Client: A leucine on a helix of D-ribose pyranase from Pediococcus pentosaceus is touched by all three CDR loops of this nanobody. What surrounds it?

Target sequence: MKKTKMINSDMSRVIAQMGHFDKLSIGDAGMPVPMGIEKIDLAVDNGIPSFMQVLTNVLEELEVQRIYLAEEIKTENPKMLENIKALMPETPITFMPHSDMKQDLNNCHAFVRTGEMTPYSNIILESGVVF

Starting nanobody: QVQLVESGGGLVQAGGSLRLSCAASGRGFSIIQDAWFRRAPGKEREFVAAIRSIRGRKYYTDSVKGRFTISRDHAKNTVSLQMNSLRPEDTAVYYCAALVVNTANGEWYLSWGQGTRVTVSA

Predicted complex (target, then binder):
């Protein structure tokens, strides 16, 4: 068995393939995903798994140097923004319009779909290096 | 709901050391990450250090790297901040914070202590 907390095979594979500056996205159940990228669909039911559960799990395996969030999260889901900042207090945040974020999914290795039902709960993680 | 109680603040000379502690109590939650923030007079609250509950990965703001060490005592359910080589600009109210999840409903929230004052004299 895998010794780490990340037991999902698709997430493990994608993260192992990522290099410096490569991107992985995690989002809510309603996020439209472009046809050309891999969707890792973890959603089971409303809120299961939550966005924060999946993000915390990914951060066990992925070194992240920058995150990208939708501008709209600031007003429409400030609690989620607070939780993300608390989890990643030293990580630079780049905000962009949600419409631009949807386009930027085309530059991600995959989109991890959660059961999250709160608005604008989407993140793009930019990989750093461990050396 | 989680309750956080800080201790260890006080007055210390520049170059000195101080150890802050934060004890967590209550039930119905799991702690994901503990952190220390500080608020200097006339400034906004800023991040100082954090420790992840899983594997104990540590994070520090640049101005305290090499001088401050965050640690967790699992037996006492406390997180500590060892502050060495203190400078007058470290003078602030230091706040313990915890990112937690409610074990009954899965809700994530950030909880804060009341703060402990640290004064570093020249």
């Amino acid at each position: 068995m895998k010794k780490t907390k990340m037991i999902n095979s698709d997430m493990s594979r994608v993260i192992a393939q990522m290099g410096h500056f490569d991107k992985l996205s995690i989002g809510d159940a309603g996020m439209p995903v472009p046809m050309g990228i891999e969707k890792i669909d973890l959603a089971v039911d409303n809120g299961i798994p939550s966005f924060m559960q999946v993000l915390t799990n990914v951060l066990e395996e992925l070194e992240v140097q920058r995150i990208y969030l939708a501008e709209e999260i600031k007003t429409e889901n400030p609690k989620m923004l607070e939780n993300i900042k608390a989890l990643m207090p030293e990580t630079p945040i780049t905000f962009m319009p949600h419409s631009d974020m949807k386009q930027d999914l085309n530059n991600c290795h995959a989109f991890v779909r959660t059961g999250e039902m709160t608005p604008y709960s989407n993140i793009i993680l930019e990989s750093g290096v461990v050396f | 709901q989680v309750q956080l109680v800080e201790s260890g603040g006080g007055l210390v000379q520049a170059g000195g050391s101080l150890r802050l502690s934060c004890a967590a109590s209550g039930r119905g939650f799991s702690i994901i990450q503990d952190a220390w923030f500080r608020r200097a007079p006339g400034k906004e609250r800023e991040f100082v250090a954090a420790i992840r509950s899983i594997r104990g990965r540590k994070y520090y703001t640049d101005s305290v790297k090499g001088r401050f060490t965050i640690s967790r005592d699992h037996a006492k359910n406390t997180v500590s901040l060892q502050m060495n080589s203190l400078r007058p600009e470290d003078t602030a109210v230091y706040y313990c914070a915890a990112l937690v999840v409610n074990t009954a409903n899965g809700e994530w929230y950030l909880s804060w202590g009341q703060g402990t004052r640290v004064t570093v004299s020249a």

Consultant: That is target Leu87, numbering sequentially along each chain rather than by an antibody scheme. Binder Gln33 and Arg52 hydrogen-bond to its backbone, and binder Leu99 rests against it. The wider target site includes Met52, Pro89 and several glutamates. All structures and binding outcomes here are computed estimates, with none measured. Each variant is compared with the template, meaning the best design so far.

Client: What does p.Ala50Phe/p.Leu99Val, in CDR2 and CDR3, do?

Consultant: It is predicted to impair binding, so the template stays. Phe50 covers target Pro89 and Glu90, where alanine only grazes Pro89. The shorter Val99 keeps target Leu87 but loses Asn83 and Ala86. The whole nanobody also shifts, rearranging its salt bridges, and neither replacement can be blamed alone.

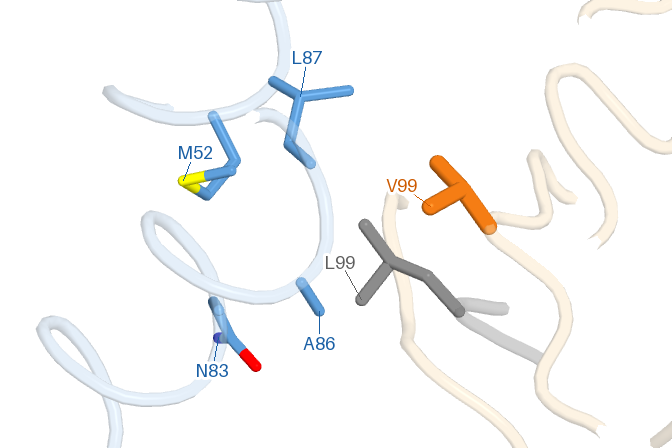
Binder p.Leu99Val near target Asn83, Ala86 and Leu87, with the old side chain gray, the new one orange and target residues blue. Each close-up shows one of several predicted models, with close polar atoms joined by dashes; the discussion ignores those that don't recur across predictions.

Client: And p.Arg52Asn in CDR2?

Consultant: This replacement is predicted to impair binding too. Arginine lies against target Leu87 and hydrogen-bonds to its backbone, whereas asparagine finds no stable partner. It is probably too short, and new contacts elsewhere do not make up the loss.

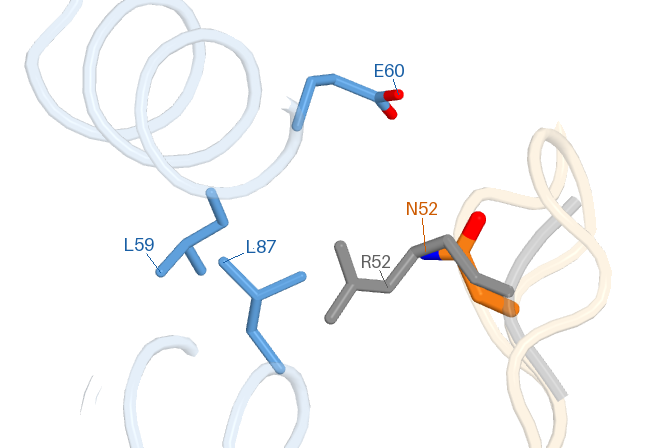
Binder p.Arg52Asn with target Leu59, Glu60 and Leu87.

Client: How about p.Gln33Asn/p.Ile54Ser, in CDR1 and CDR2?

Consultant: Predicted binding is about the same, so neither is adopted here. Asn33 keeps the hydrogen bonds to the backbone of target Ala86 and Leu87 but gives up packing against Leu87. Position 54 trades isoleucine's contact with target Lys5 and Glu60 for a serine hydrogen bond to Glu60.

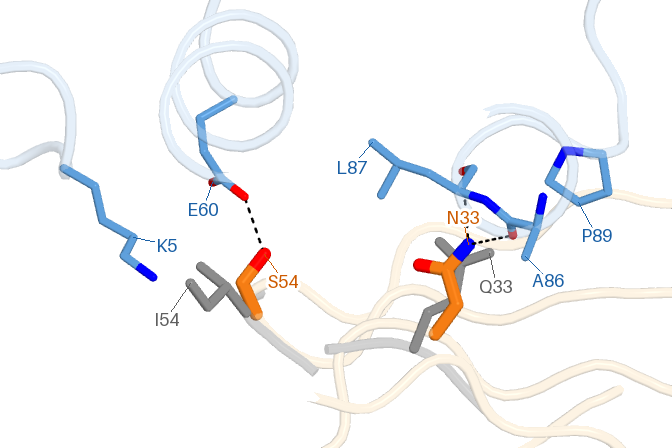
Binder p.Gln33Asn/p.Ile54Ser with target Lys5, Glu60, Ala86 and Leu87.

Client: What happens with p.Arg57Tyr in CDR2?

Consultant: It leaves predicted binding essentially unchanged, and the template stands. Arginine's salt bridge with target Glu63 gives way to a glancing touch. Binder Tyr59 meanwhile engages target Leu87 and Pro89, which may compensate.

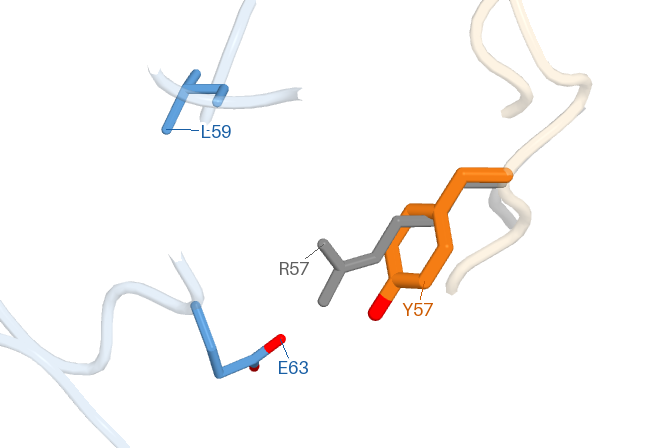
Binder p.Arg57Tyr beside target Leu59 and Glu63.

Client: And p.Ile32Phe/p.Lys58Gln, in CDR1 and CDR2?

Consultant: No real change in binding is predicted, so the pair is set aside. The larger Phe32 settles against target Thr56 and Leu87, which isoleucine hardly reaches, but binder Gln33 and Arg52 lose their hydrogen bonds to Leu87. Gains and losses may cancel. Neither side chain at 58 holds on to the target.

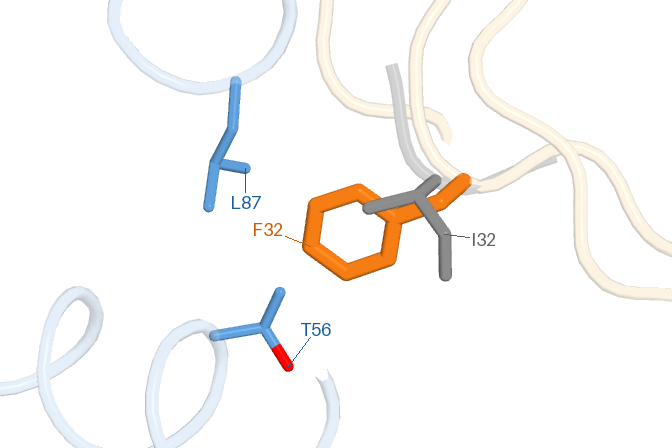
Binder p.Ile32Phe near target Thr56 and Leu87.

Client: In CDR3, what does p.Trp108Leu do?

Consultant: It is predicted to impair binding severely. Tryptophan lies against target Met52 and Gln53 while its backbone hydrogen-bonds to Asn83. With leucine, the nanobody cannot be placed reliably, which suggests that hydrophobicity alone is insufficient here.

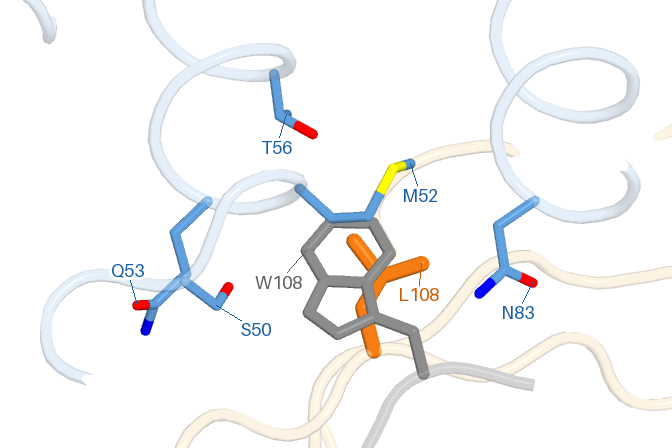
Binder p.Trp108Leu with target Met52, Gln53 and Asn83.

Client: And p.Trp108Tyr?

Consultant: Binding is predicted to hold steady, and the template keeps tryptophan. Tyrosine reproduces both the packing against target Met52 and Gln53 and the backbone bond to Asn83. A broad, flat aromatic face seems to be what this helical surface needs.

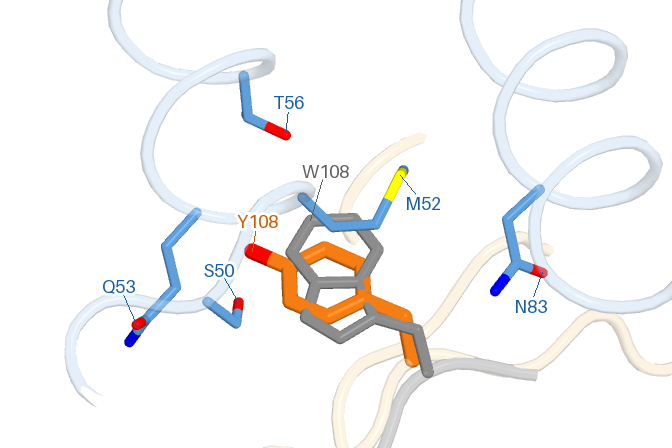
Binder p.Trp108Tyr with target Met52, Gln53 and Asn83.

Client: What about p.Arg55Ser in CDR2?

Consultant: This variant is predicted to improve binding and becomes the template. Arginine's salt bridge with target Glu60 becomes a serine hydrogen bond, and binder Arg52 leaves the backbone of target Leu87 to pair with Glu60. A small polar residue may relieve crowding between two arginines near one carboxylate.

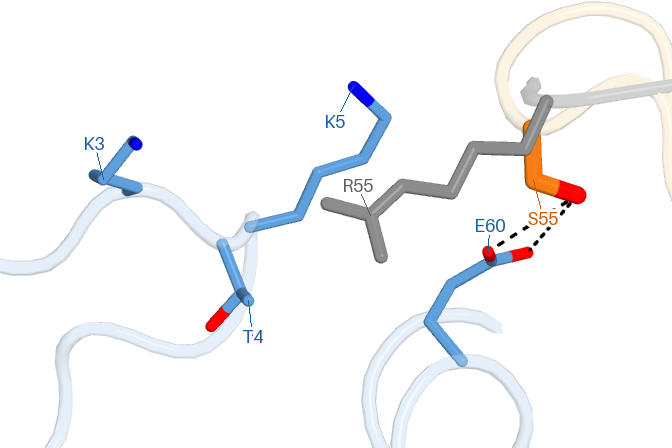
Binder p.Arg55Ser near target Lys5 and Glu60.

Client: On that template, how does p.Arg52His/p.Ile54Gln/p.Leu99Val fare?

Consultant: Together these are predicted to impair binding greatly. In the template, Arg52 pairs with target Glu60, Ile54 leans on target Lys5, and Leu99 covers target Asn83, Ala86 and Leu87. The variant has no trustworthy bound arrangement, so its contacts cannot show which replacement matters most.

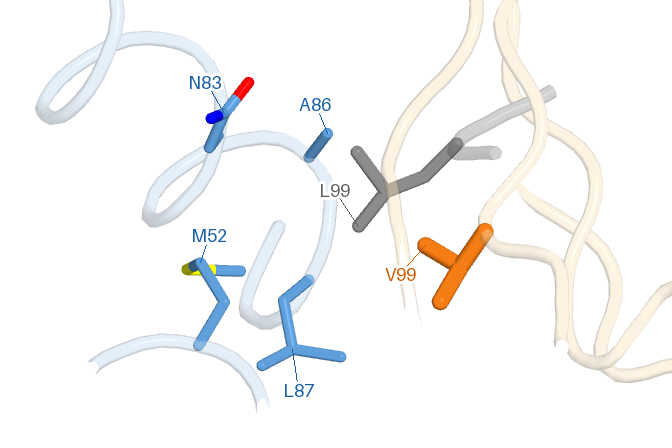
Binder p.Leu99Val with target Met52, Asn83, Ala86 and Leu87.

Client: And p.Ala50Trp/p.Leu99Lys?

Consultant: Predicted binding is again heavily impaired, with no dependable placement. Tryptophan adds bulk where alanine just brushes target Pro89, and lysine brings a charge where leucine meets target Ala86 and Leu87. Either crowding or burying that charge could be responsible.

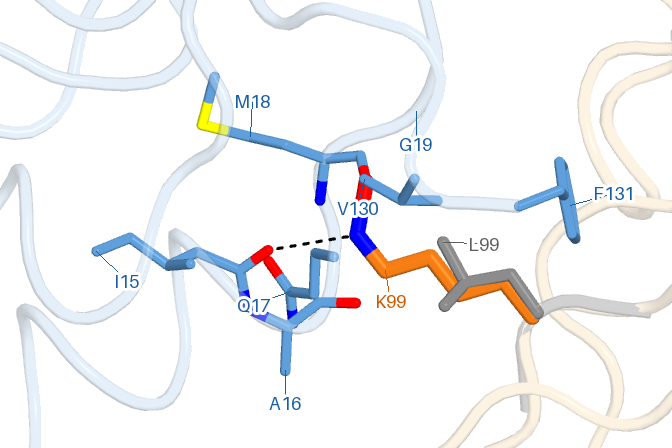
Binder p.Leu99Lys near target Ile15 to Gly19, Val130 and Phe131, with the old binder overlaid on the new pose.

Client: What of p.Tyr59Arg/p.Trp108Ile, in CDR2 and CDR3?

Consultant: The pair is predicted to impair binding sharply, leaving the docking uncertain. Tyr59 has no consistent target contact in this template, while Trp108 lies on target Met52 and Gln53. Losing the ring at 108 is the likelier cause, given the leucine result, though this variant does not isolate it.

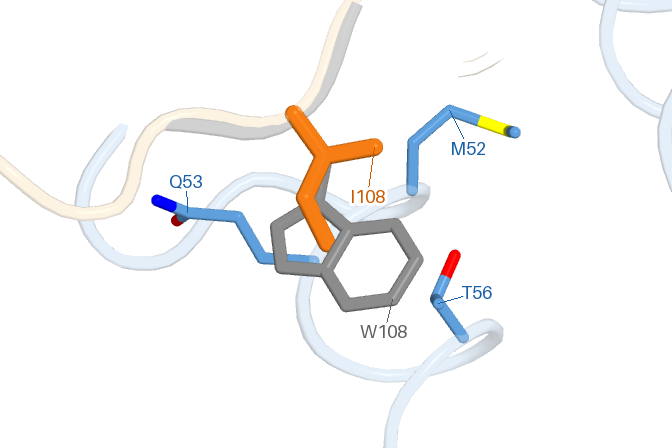
Binder p.Trp108Ile near target Met52, Gln53 and Thr56, with the old binder overlaid on the new pose.

Client: And p.Trp108Asn by itself?

Consultant: That too is predicted to impair binding severely, and no convincing complex emerges. A small amide presumably cannot stand in for a ring against target Met52 and Gln53, even though the backbone that bonds to target Asn83 remains available.

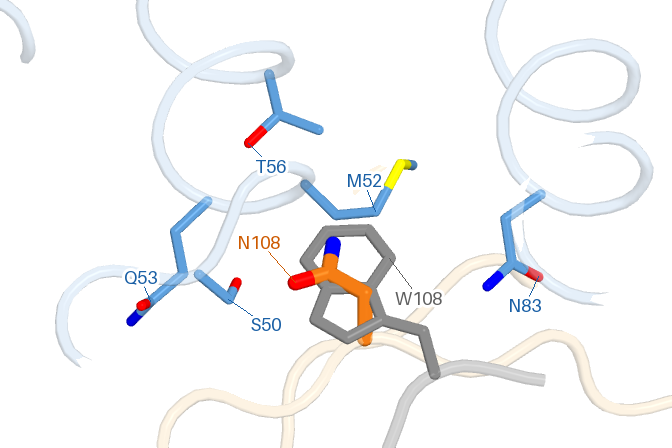
Binder p.Trp108Asn with target Met52, Gln53 and Asn83.

Client: How does p.Gln33Leu/p.Ile54Tyr/p.Leu99Glu, spanning all three loops, come out?

Consultant: A large impairment of binding is predicted, without a reliable structure to explain it. Leucine cannot make glutamine's side-chain hydrogen bonds to target Ala86 and Leu87, tyrosine adds bulk near target Lys5, and glutamate puts a charge at Leu99's largely nonpolar contact. Any of these might contribute.

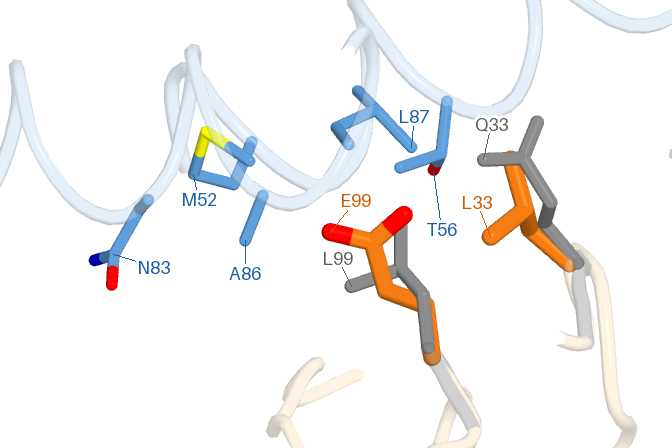
Binder p.Gln33Leu/p.Leu99Glu near target Asn83, Ala86 and Leu87, with the old binder overlaid on the new pose.

Client: And p.Gln33Phe/p.Arg52Ile/p.Ile54Gln?

Consultant: These are predicted to impair binding strongly, so the template still carries only p.Arg55Ser. Nonpolar side chains replace Gln33, which bonds to the target backbone, and Arg52, which pairs with target Glu60. The isoleucine against target Lys5 goes too. Lost polar pairing is a plausible cause, but the placement is too uncertain to tell.

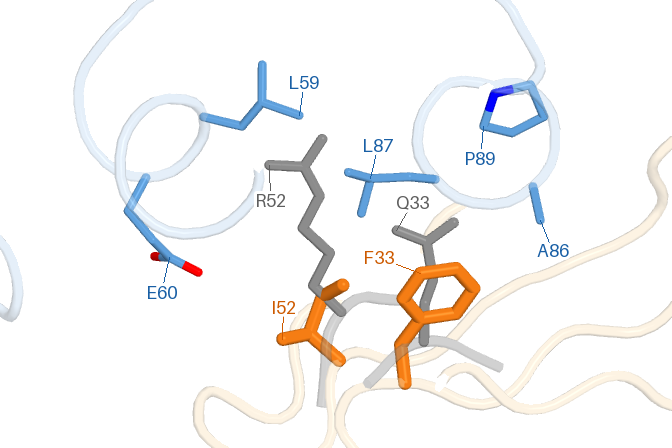
Binder p.Gln33Phe/p.Arg52Ile with target Glu60, Ala86 and Leu87.

Client: What does p.Gln33Asn/p.Tyr109Phe/p.Leu110Val, in CDR1 and CDR3, give?

Consultant: It is predicted to improve binding, and all three enter the template. Asn33 keeps the bonds to the backbone of target Ala86 and Leu87, with less packing. Phe109, like tyrosine, only skims target Lys79 and Asn83, and Val110, like leucine, sits against target Glu82 and Ala86. Binder Tyr59 gains contact with target Glu90, while binder Ser55 loses its bond to target Glu60. These modest shifts do not clearly explain the gain.

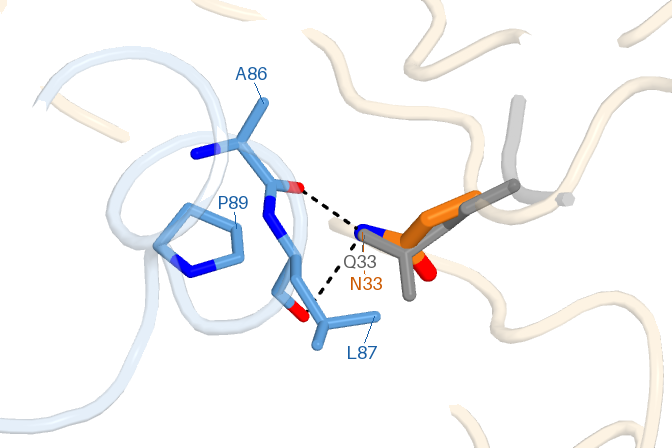
Binder p.Gln33Asn beside target Ala86, Leu87 and Pro89.

Client: And p.Asp34Thr in CDR1?

Consultant: It is predicted to be neutral for binding, so aspartate stays. Neither residue engages the target steadily, and a new contact between neighbouring binder Ala35 and target Pro89 brings no evident benefit.

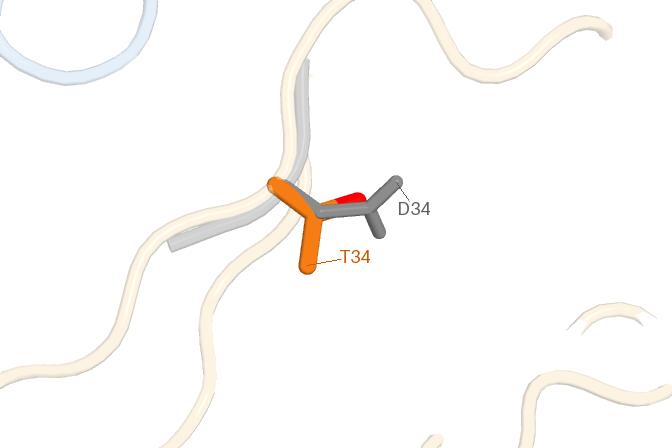
Binder p.Asp34Thr, with no target residue close enough to draw.

Client: What about p.Glu107Asp in CDR3?

Consultant: Predicted binding hardly moves, and the template is unchanged. Glutamate both lies against target Lys79 and forms a salt bridge with it. The shorter aspartate keeps only the bridge, suggesting that charge counts for more than length here.

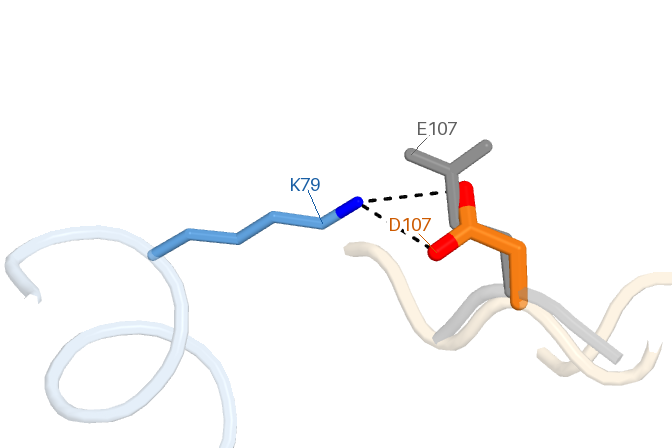
Binder p.Glu107Asp beside target Lys79.

Client: How does p.Arg57Tyr/p.Val110Ala compare?

Consultant: This combination is predicted to impair binding and is dropped. Tyr57 gives up the salt bridge with target Glu63 and merely grazes Glu60. Ala110 still meets target Glu82 but no longer reaches Ala86. Since p.Arg57Tyr is neutral on the starting design, suspicion falls on alanine, although the different template leaves that open.

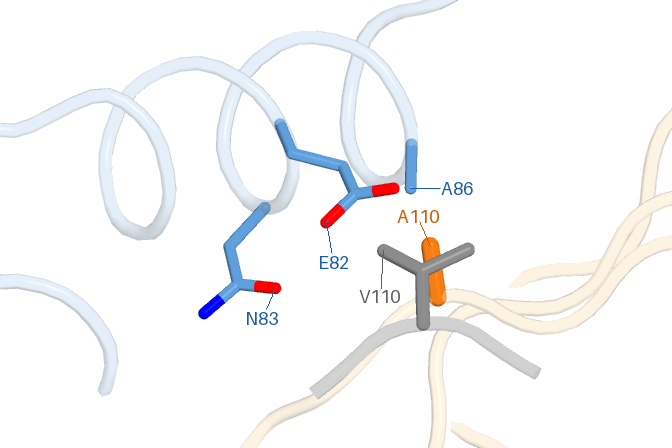
Binder p.Val110Ala with target Glu82, Asn83 and Ala86.

Client: And p.Ile54Ser/p.Glu107Asp?

Consultant: The pair is predicted to improve binding slightly and is carried forward. Ser54 exchanges isoleucine's packing against target Lys5 for a hydrogen bond to Glu60, and Asp107 keeps the bridge to target Lys79. Binder Arg52 also regains its bond to the backbone of target Leu87. Both replacements appear in earlier neutral variants, so the small gain may depend on context.

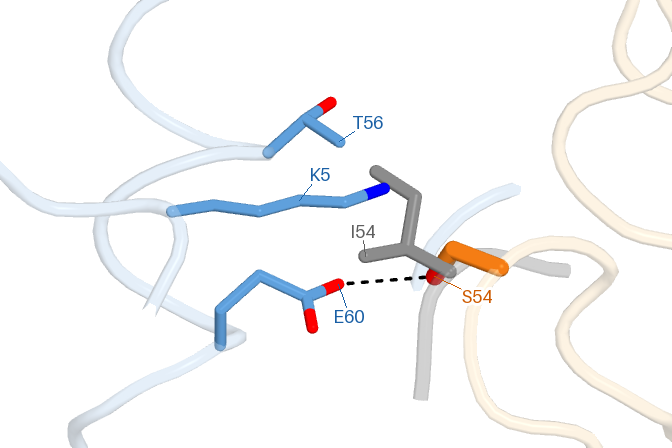
Binder p.Ile54Ser near target Lys5, Thr56 and Glu60.

Client: Which design is best overall?

Consultant: The current template, p.Gln33Asn/p.Ile54Ser/p.Arg55Ser/p.Glu107Asp/p.Tyr109Phe/p.Leu110Val. Together, these replacements are predicted to improve binding greatly over the start, and the interface is modelled with confidence.

Final nanobody: QVQLVESGGGLVQAGGSLRLSCAASGRGFSIINDAWFRRAPGKEREFVAAIRSSSGRKYYTDSVKGRFTISRDHAKNTVSLQMNSLRPEDTAVYYCAALVVNTANGDWFVSWGQGTRVTVSA

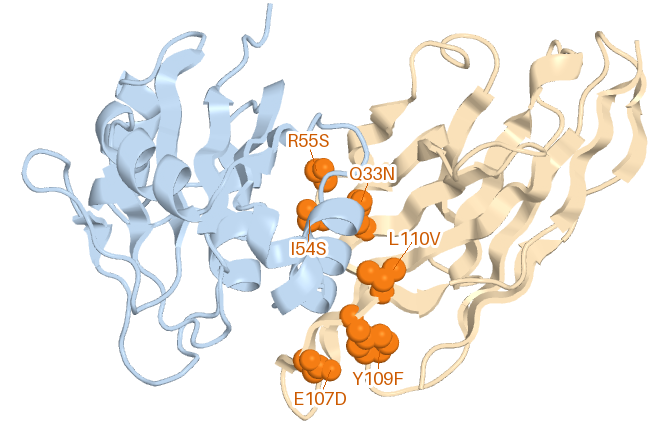
The whole final complex, with the target pale blue, the binder pale orange and side chains that differ from the start as orange spheres.

Client: So what does this target want from a binder?

Consultant: The predictions favor an aromatic ring at binder position 108, tryptophan or tyrosine, against target Met52 and Gln53. Along the target helix bearing Ala86 and Leu87, they favor an amide at binder 33 and a long arginine at 52 to hydrogen-bond to the backbone, with leucine at 99 and valine or leucine at 110 for packing.

Around that core, they favor small polar residues at binder 55 and, less clearly, 54, near target Glu60. Either acidic residue at binder 107 suits target Lys79. Binder Phe37 and Phe47 in the framework, along with Tyr59, cover the target's Pro89 and Glu90 loop, and framework Trp112 hydrogen-bonds to target Glu82. The bridge from binder Arg57 to target Glu63 is retained, though it appears dispensable in the starting design.

The clearest things to avoid in the binder are a nonaromatic residue at 108 and a short one at 52. Shrinking or charging Leu99, making 33 nonpolar, adding bulk at 50 and trimming 110 to alanine also look unfavorable, but those predictions come only from variants with several replacements.